# Tuning a nanobody against a nuclear transport factor 2 family protein

The target was a nuclear transport factor 2 family protein from the Terrabacteria group.

Target sequence: MTKDEIQQRIRAIYQDILIDLKVECIDDYFATDYTQVTDHDKVDLAGFKAHLSKLKEVVEKLTVESFKDELVDERQRSVFLRYDVKVLKKDGSEGVVEVYAIFKFNEEGKLVSCRELTQESNRDVQGLGSIS

Starting nanobody, numbered sequentially along its chain: QVQLQESGGGLVQPGGSLRLSCAASGFTVEDYRMSWVRQAPGEGREWVSGISGRDGRTDYADSVKGRFTIARDNVKNTLYLLMDSLKSDDTAVYYCAKRWPGYGWILRDEYESWGQGTQVTVSS

The predicted pose of the binder on its target:
Amino acid sequence: MTKDEIQQRIRAIYQDILIDLKVECIDDYFATDYTQVTDHDKVDLAGFKAHLSKLKEVVEKLTVESFKDELVDERQRSVFLRYDVKVLKKDGSEGVVEVYAIFKFNEEGKLVSCRELTQESNRDVQGLGSIS
Amino acid sequence: QVQLQESGGGLVQPGGSLRLSCAASGFTVEDYRMSWVRQAPGEGREWVSGISGRDGRTDYADSVKGRFTIARDNVKNTLYLLMDSLKSDDTAVYYCAKRWPGYGWILRDEYESWGQGTQVTVSS
Repeated sequence: MTKDEIQQRIRAIYQDILIDLKVECIDDYFATDYTQVTDHDKVDLAGFKAHLSKLKEVVEKLTVESFKDELVDERQRSVFLRYDVKVLKKDGSEGVVEVYAIFKFNEEGKLVSCRELTQESNRDVQGLGSIS
Repeated sequence: QVQLQESGGGLVQPGGSLRLSCAASGFTVEDYRMSWVRQAPGEGREWVSGISGRDGRTDYADSVKGRFTIARDNVKNTLYLLMDSLKSDDTAVYYCAKRWPGYGWILRDEYESWGQGTQVTVSS
């Protein structure tokens, strides 16, 4: 994959999967052996589908205005992203989550892995270091 | 199928001790953030203790800190809550719960799975 192909693909994934929460599109973008580590918790493809479905139940709207940092490595077919997600929950609460994520693609252009760290910045919610 | 089965509850006198167990199947306890949550009669659910998946960091509610210890046995795929110096205020149904990964406050009040609970009664 070229740099431009990686950048176009990740933007499509974010729009369809992470912004629009289209669980039915996951198999179009994600390898069957996809693995994810989020804040040290391991997630496989089935777990990611369940997580996305739960977010869809709780969240009214997710917004990502821009990728504040984006670093692409063509040789590894990987992209690093740093961005803020603005979150509106269905209960009316709002907040912002900062995300640091590394994605890797396989030779077929599907996501094979993600490792990410997330941090909320909402003053009304407990922050980093909480296990609860 | 994710399943969690709590056991080890019972009737105990104030100052007594109990060890709760949570046998897990369908997932590896070591890979996920796990918690003990309790519900007293007529109350909402209260987070008691948690253990992080990979590095095993533990944390406790202020009401139980120094008295309760969360632990896990990765060979048996089992979570434990060791309860010492029990008080009448500790009377509740205790649940073992599997947390959703990450994302801070978004899913903080949500649990992916939990068991049927085990009753702890502290009474003289």

All structures and binding effects here were computed, and only experiments could confirm them.

## CDR2 and the target's loops

The first step, Ser52Arg with Arg54Gly, strengthened the predicted interaction. Ser52 had only grazed target Ile131, whereas Arg52 lay against target His40 and hydrogen-bonded to it. Gly54 removed a positive charge near target Arg115, and Gly53 gained a backbone hydrogen bond to target Asp41. New bonds, reduced repulsion or both may have helped. This design became the template, the best so far and the base for further mutations.

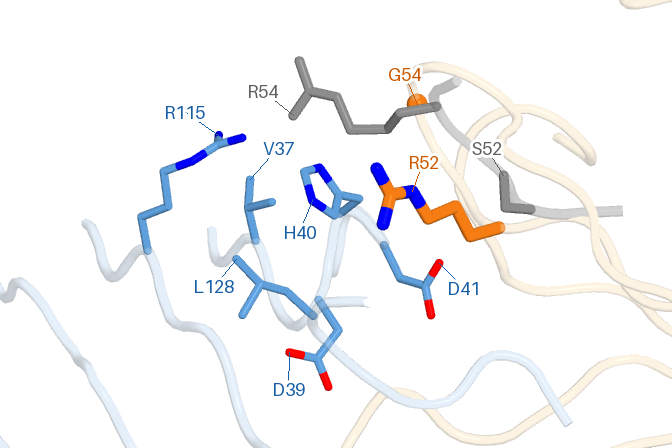
Ser52Arg and Arg54Gly near target His40 and Arg115, with old side chains gray, new ones orange and target residues blue. In every panel, a dashed line is a polar contact in that particular model; some don't hold up in repeat predictions, and the text doesn't count them.

The Arg57Thr and Asp59Tyr form was predicted to grip less tightly and was dropped. Tyr59 met target Ile131 as aspartate had, but Thr57 lost that contact, and Arg33 lost its bond to the backbone of target Asp39.

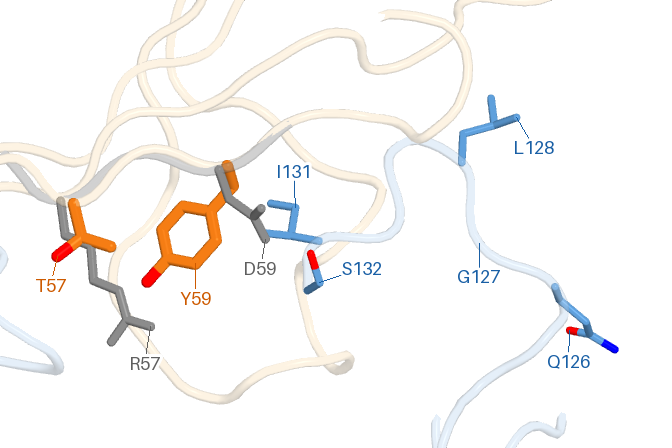
Arg57Thr and Asp59Tyr near target Leu128 and Ile131.

With Arg57Leu and Thr58Met, the binder was expected to hold about as tightly as the template, which stayed. Leu57 kept the contact with target Ile131 and added target Leu128, while position 58 remained peripheral. Nonpolar packing could apparently stand in for arginine here.

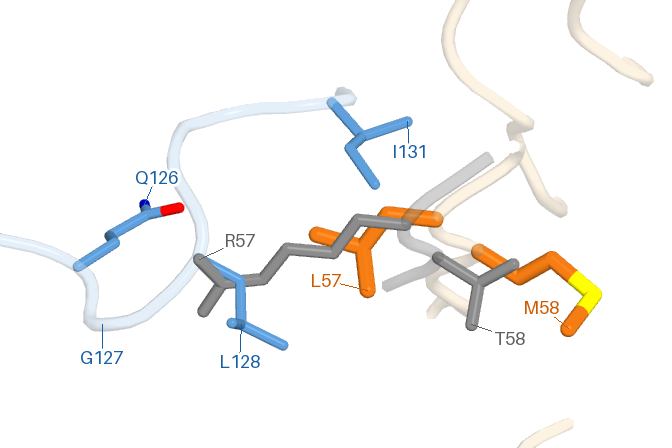
Arg57Leu and Thr58Met near target Leu128 and Ile131.

Gly50Tyr with Arg57Tyr rendered the modelled binder less potent and was set aside. Tyr50 merely brushed target Ser130, and positions 33, 57 and 59 all lost their packing against target Ile131. Two added rings may have been too bulky for this loop.

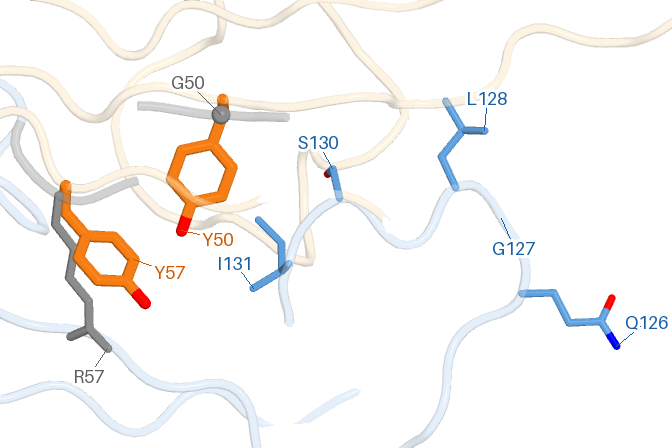
Gly50Tyr and Arg57Tyr near target Ser130 and Ile131.

## Around the target's Asp41 strand

Once Arg33His and Gly50Val were made, the predicted interaction was severely undermined. No reliable complex emerged, so only the old contacts offered clues. Gly50 had hardly touched the target, but CDR1's Arg33 had formed a salt bridge with target Asp41 and bonded to the backbones of target Asp39 and Ser130. Histidine, shorter and mostly neutral, probably could not replace it.

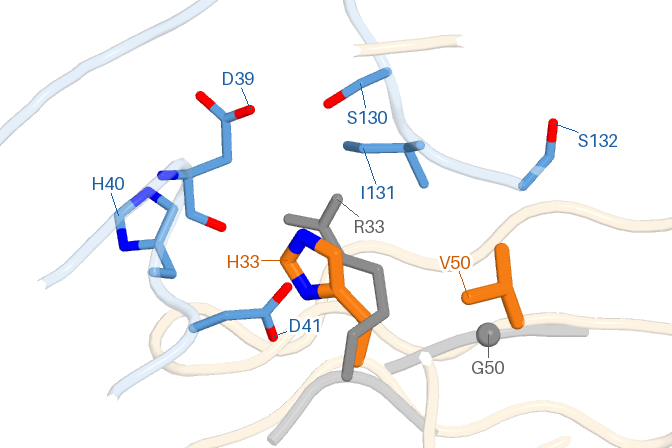
Arg33His and Gly50Val near target Asp39, Asp41 and Ile131.

The Asp31Glu and Arg52Ser form had a far weaker computed grip and could not be placed reliably. Asp31 had paired with target Lys42 through backbone atoms, which glutamate shares, so losing Arg52's hold on target His40 seemed the likelier cause.

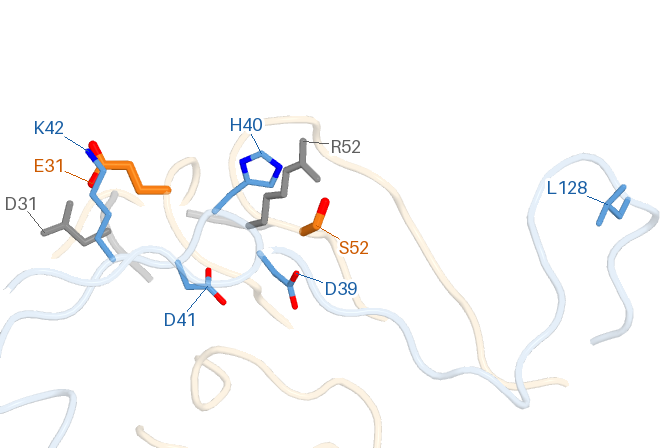
Asp31Glu and Arg52Ser near target His40 and Lys42.

After Arg52Gly and Tyr103Phe, the binder was expected to hold far more loosely than the template, and its position was uncertain. The step removed both the side chain bonded to target His40 and the CDR3 hydroxyl bonded to target Glu116. Either loss could have mattered.

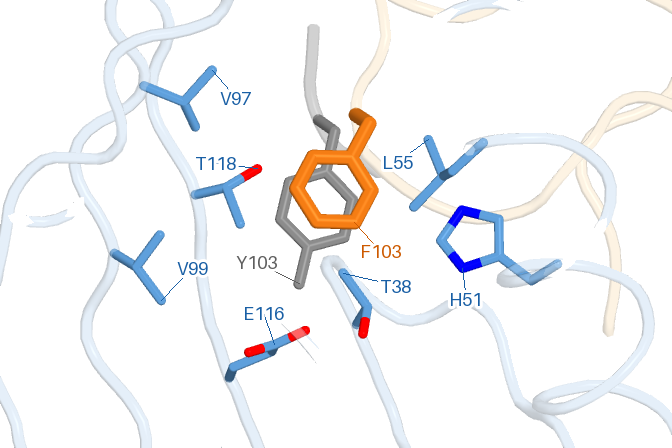
Tyr103Phe near target His51, Glu116 and Thr118.

## CDR3 and the target's helix and strands

Gly54His with Leu107Trp made the binder less potent in prediction. His54 rested on target His40, and Trp107 bonded to target His51 but gave up leucine's contact with target Val58. Arg33 and Gly53 lost backbone bonds to target Asp41, although Gly102 gained one, suggesting that the larger residues shifted the fit.

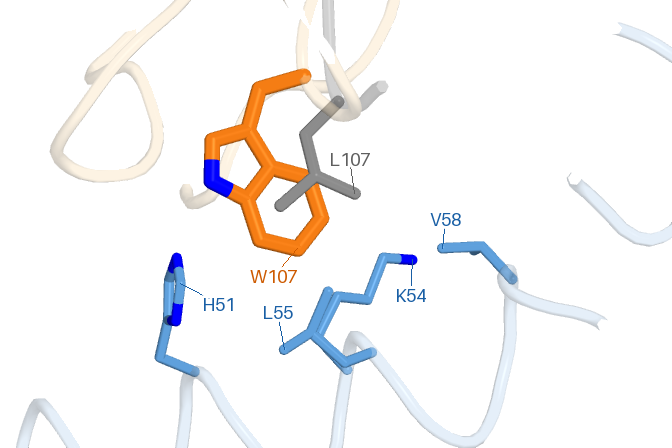
Leu107Trp near target His51, Lys54, Leu55 and Val58.

With Asp31Ser and Arg99Gln in place, the modelled interaction was greatly weakened, leaving no trustworthy complex. Asp31 had lain against target Lys42, while Arg99 had only skimmed target Ile131 and Ser132. These modest contacts did not explain so large a loss.

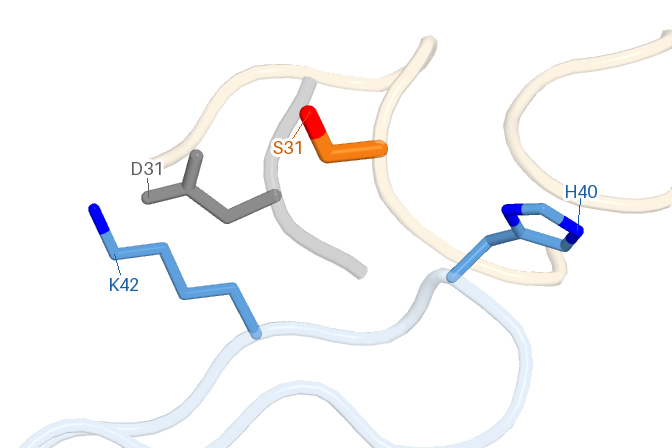
Asp31Ser near target His40 and Lys42.

The Trp100Gln and Ile106Lys form was predicted to grip far less tightly, with no dependable placement. Trp100 had covered target Ala50, His51 and Lys54 on the helix, and Ile106 had packed against target Val87 and Val97. Polar replacements probably suited these surfaces poorly.

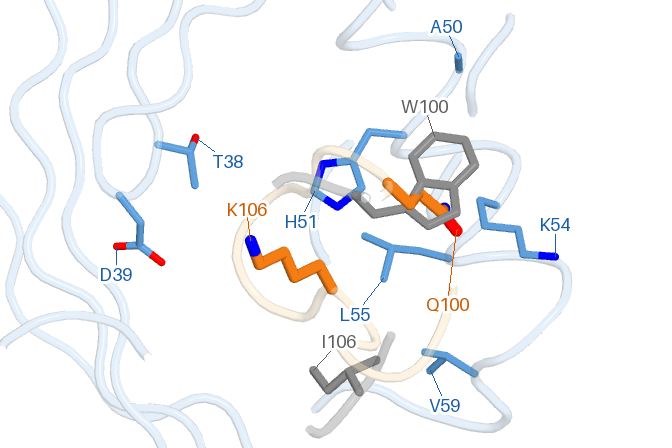
Trp100Gln and Ile106Lys, laid onto the template's pose, near target Ala50, His51 and Lys54.

Once Thr58Val and Gly104Ile were made, the modelled binder held more loosely than the template. Val58 had no stable contact, and position 104 went from brushing target Thr118 and Glu120 to brushing target Ser130 and Ile131. Pro101 left target Thr38 and His51, and Tyr103 lost its backbone bond to target Thr118. Glycine may have allowed a loop shape that isoleucine resisted.

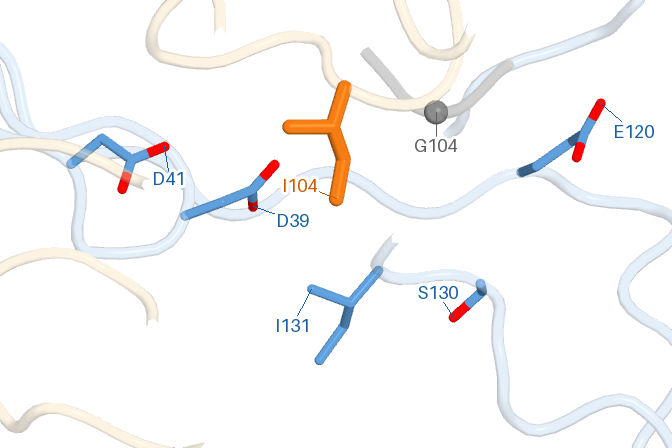
Gly104Ile near target Glu120, Ser130 and Ile131.

Trp105Glu with Ile106Tyr sharply reduced predicted potency and left the complex unresolved. Trp105 had spread across target Val87, Lys89, Glu94, Gly95 and Glu120. Glutamate may have been repelled by the acidic residues there, and tyrosine may have crowded isoleucine's site.

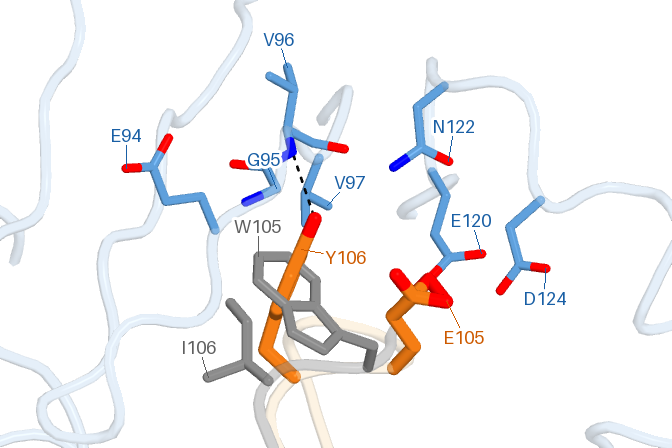
Trp105Glu and Ile106Tyr near target Glu94, Val97 and Glu120.

After Asp59His and Trp100Gln, the computed interaction was much weaker, again without a reliable structure. Asp59 had touched target Ile131. Both steps containing Trp100Gln fared badly, hinting that the helix favored a large ring, though neither isolated that mutation. The template still carried only the first step's mutations.

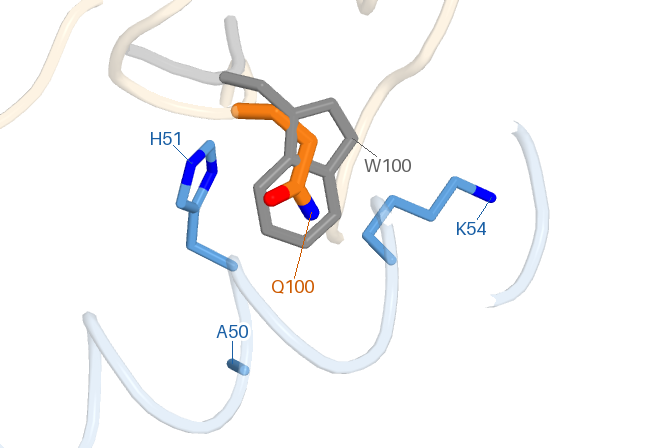
Trp100Gln near target Ala50, His51 and Lys54.

## The target's Ile131 loop and its neighbors

The Tyr32Ser and Arg57Lys form was predicted to grip far more tightly and became the template. Ser32 only grazed target Asp41, where tyrosine had also been marginal, and Lys57 met target Ile131 as arginine had. Elsewhere, Gly102 and Tyr103 gained backbone bonds to target Asp41 and Asp39, respectively, while Arg33 traded its backbone bond to target Asp41 for packing. The benefit may therefore have been indirect, and neither mutation could be credited alone.

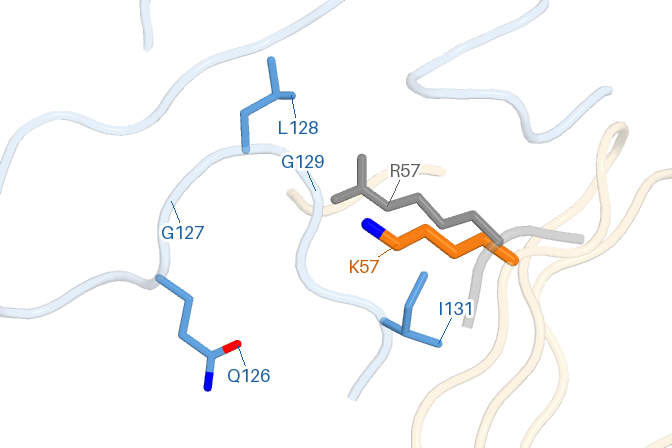
Arg57Lys near target Leu128 and Ile131.

With Asp55Ser and Lys57Arg, the binder was expected to hold more loosely than the new template, which was retained. Asp55 had skimmed target His40 and Lys57 had met target Ile131, but neither replacement made a lasting contact. Arg33 also lost its salt bridge to target Asp41, a plausible cost.

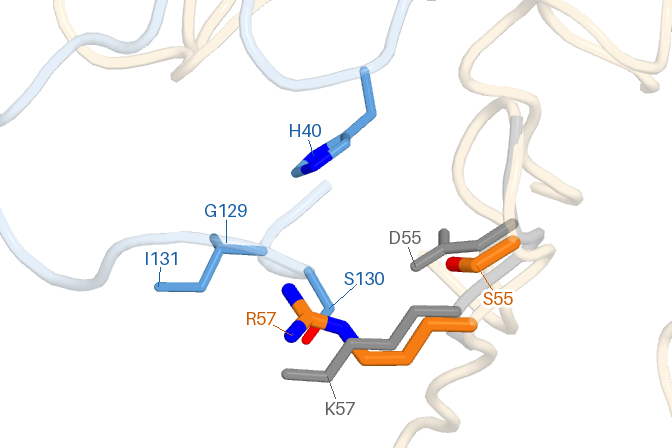
Asp55Ser and Lys57Arg near target His40 and Ile131.

Gly50Leu with Trp105Tyr left predicted potency about unchanged and was not adopted. Leu50 packed against target Ile131, which glycine had scarcely reached. Tyr105 stayed on target Glu120 but exchanged tryptophan's other partners for target Val97, Thr118 and Gln119. Another aromatic seemed tolerable, unless the two mutations offset each other.

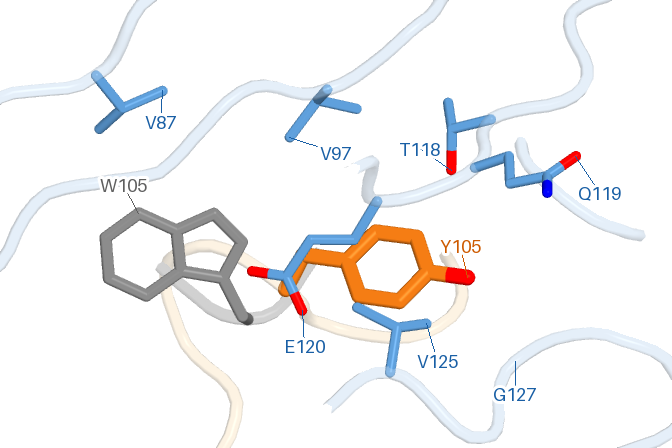
Trp105Tyr near target Val97, Thr118 and Glu120.

Once Arg52Gly and Arg108Gly were made, the predicted interaction was badly undermined. Position 108 was peripheral before and after, but Gly52 lost arginine's contacts with target His40 and Ile131. Bonds from Arg33, Gly53 and Tyr103 to target Asp39 or Asp41 also vanished, suggesting that Arg52 had supported a wider network.

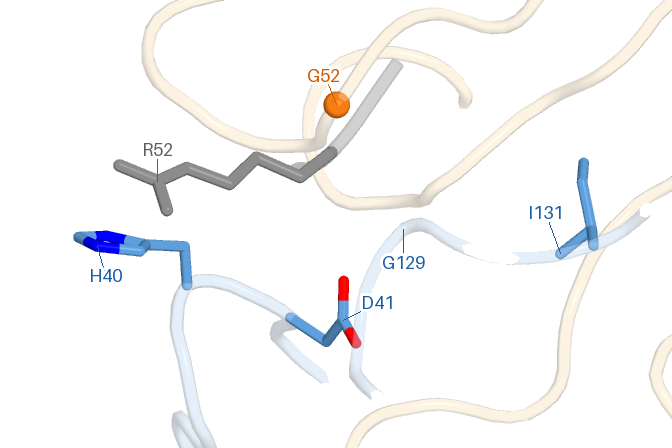
Arg52Gly near target His40, Asp41 and Ile131.

## The whole interface

The best design combined Tyr32Ser, Ser52Arg, Arg54Gly and Arg57Lys. It had a confidently modelled interface and was predicted to bind far better than the starting nanobody.

Final sequence: QVQLQESGGGLVQPGGSLRLSCAASGFTVEDSRMSWVRQAPGEGREWVSGIRGGDGKTDYADSVKGRFTIARDNVKNTLYLLMDSLKSDDTAVYYCAKRWPGYGWILRDEYESWGQGTQVTVSS

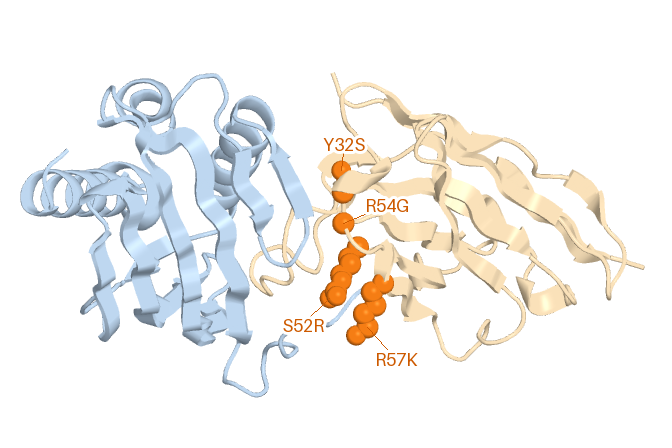
The final complex, with the target pale blue, the binder pale orange and side chains differing from the start as orange spheres.

The predictions favored a polar network around target Asp39, His40 and Asp41, built from the binder's Arg33, Arg52 and loop backbones. They also favored nonpolar CDR3 packing: Trp100 and Leu107 on the target's helix, and Ile106 and an aromatic at 105 on its strands. The best design kept Asp31 beside target Lys42, small residues at 32, 54 and 104, and a long, flexible side chain at 57 against target Ile131.

Because mutations came in pairs, these preferences remained inferences. The clearest changes to avoid were shortening Arg33 or Arg52 and placing polar or charged side chains at 100, 105 or 106. Added bulk at 104 or 107 and a positive charge near target Arg115 also appeared unfavorable.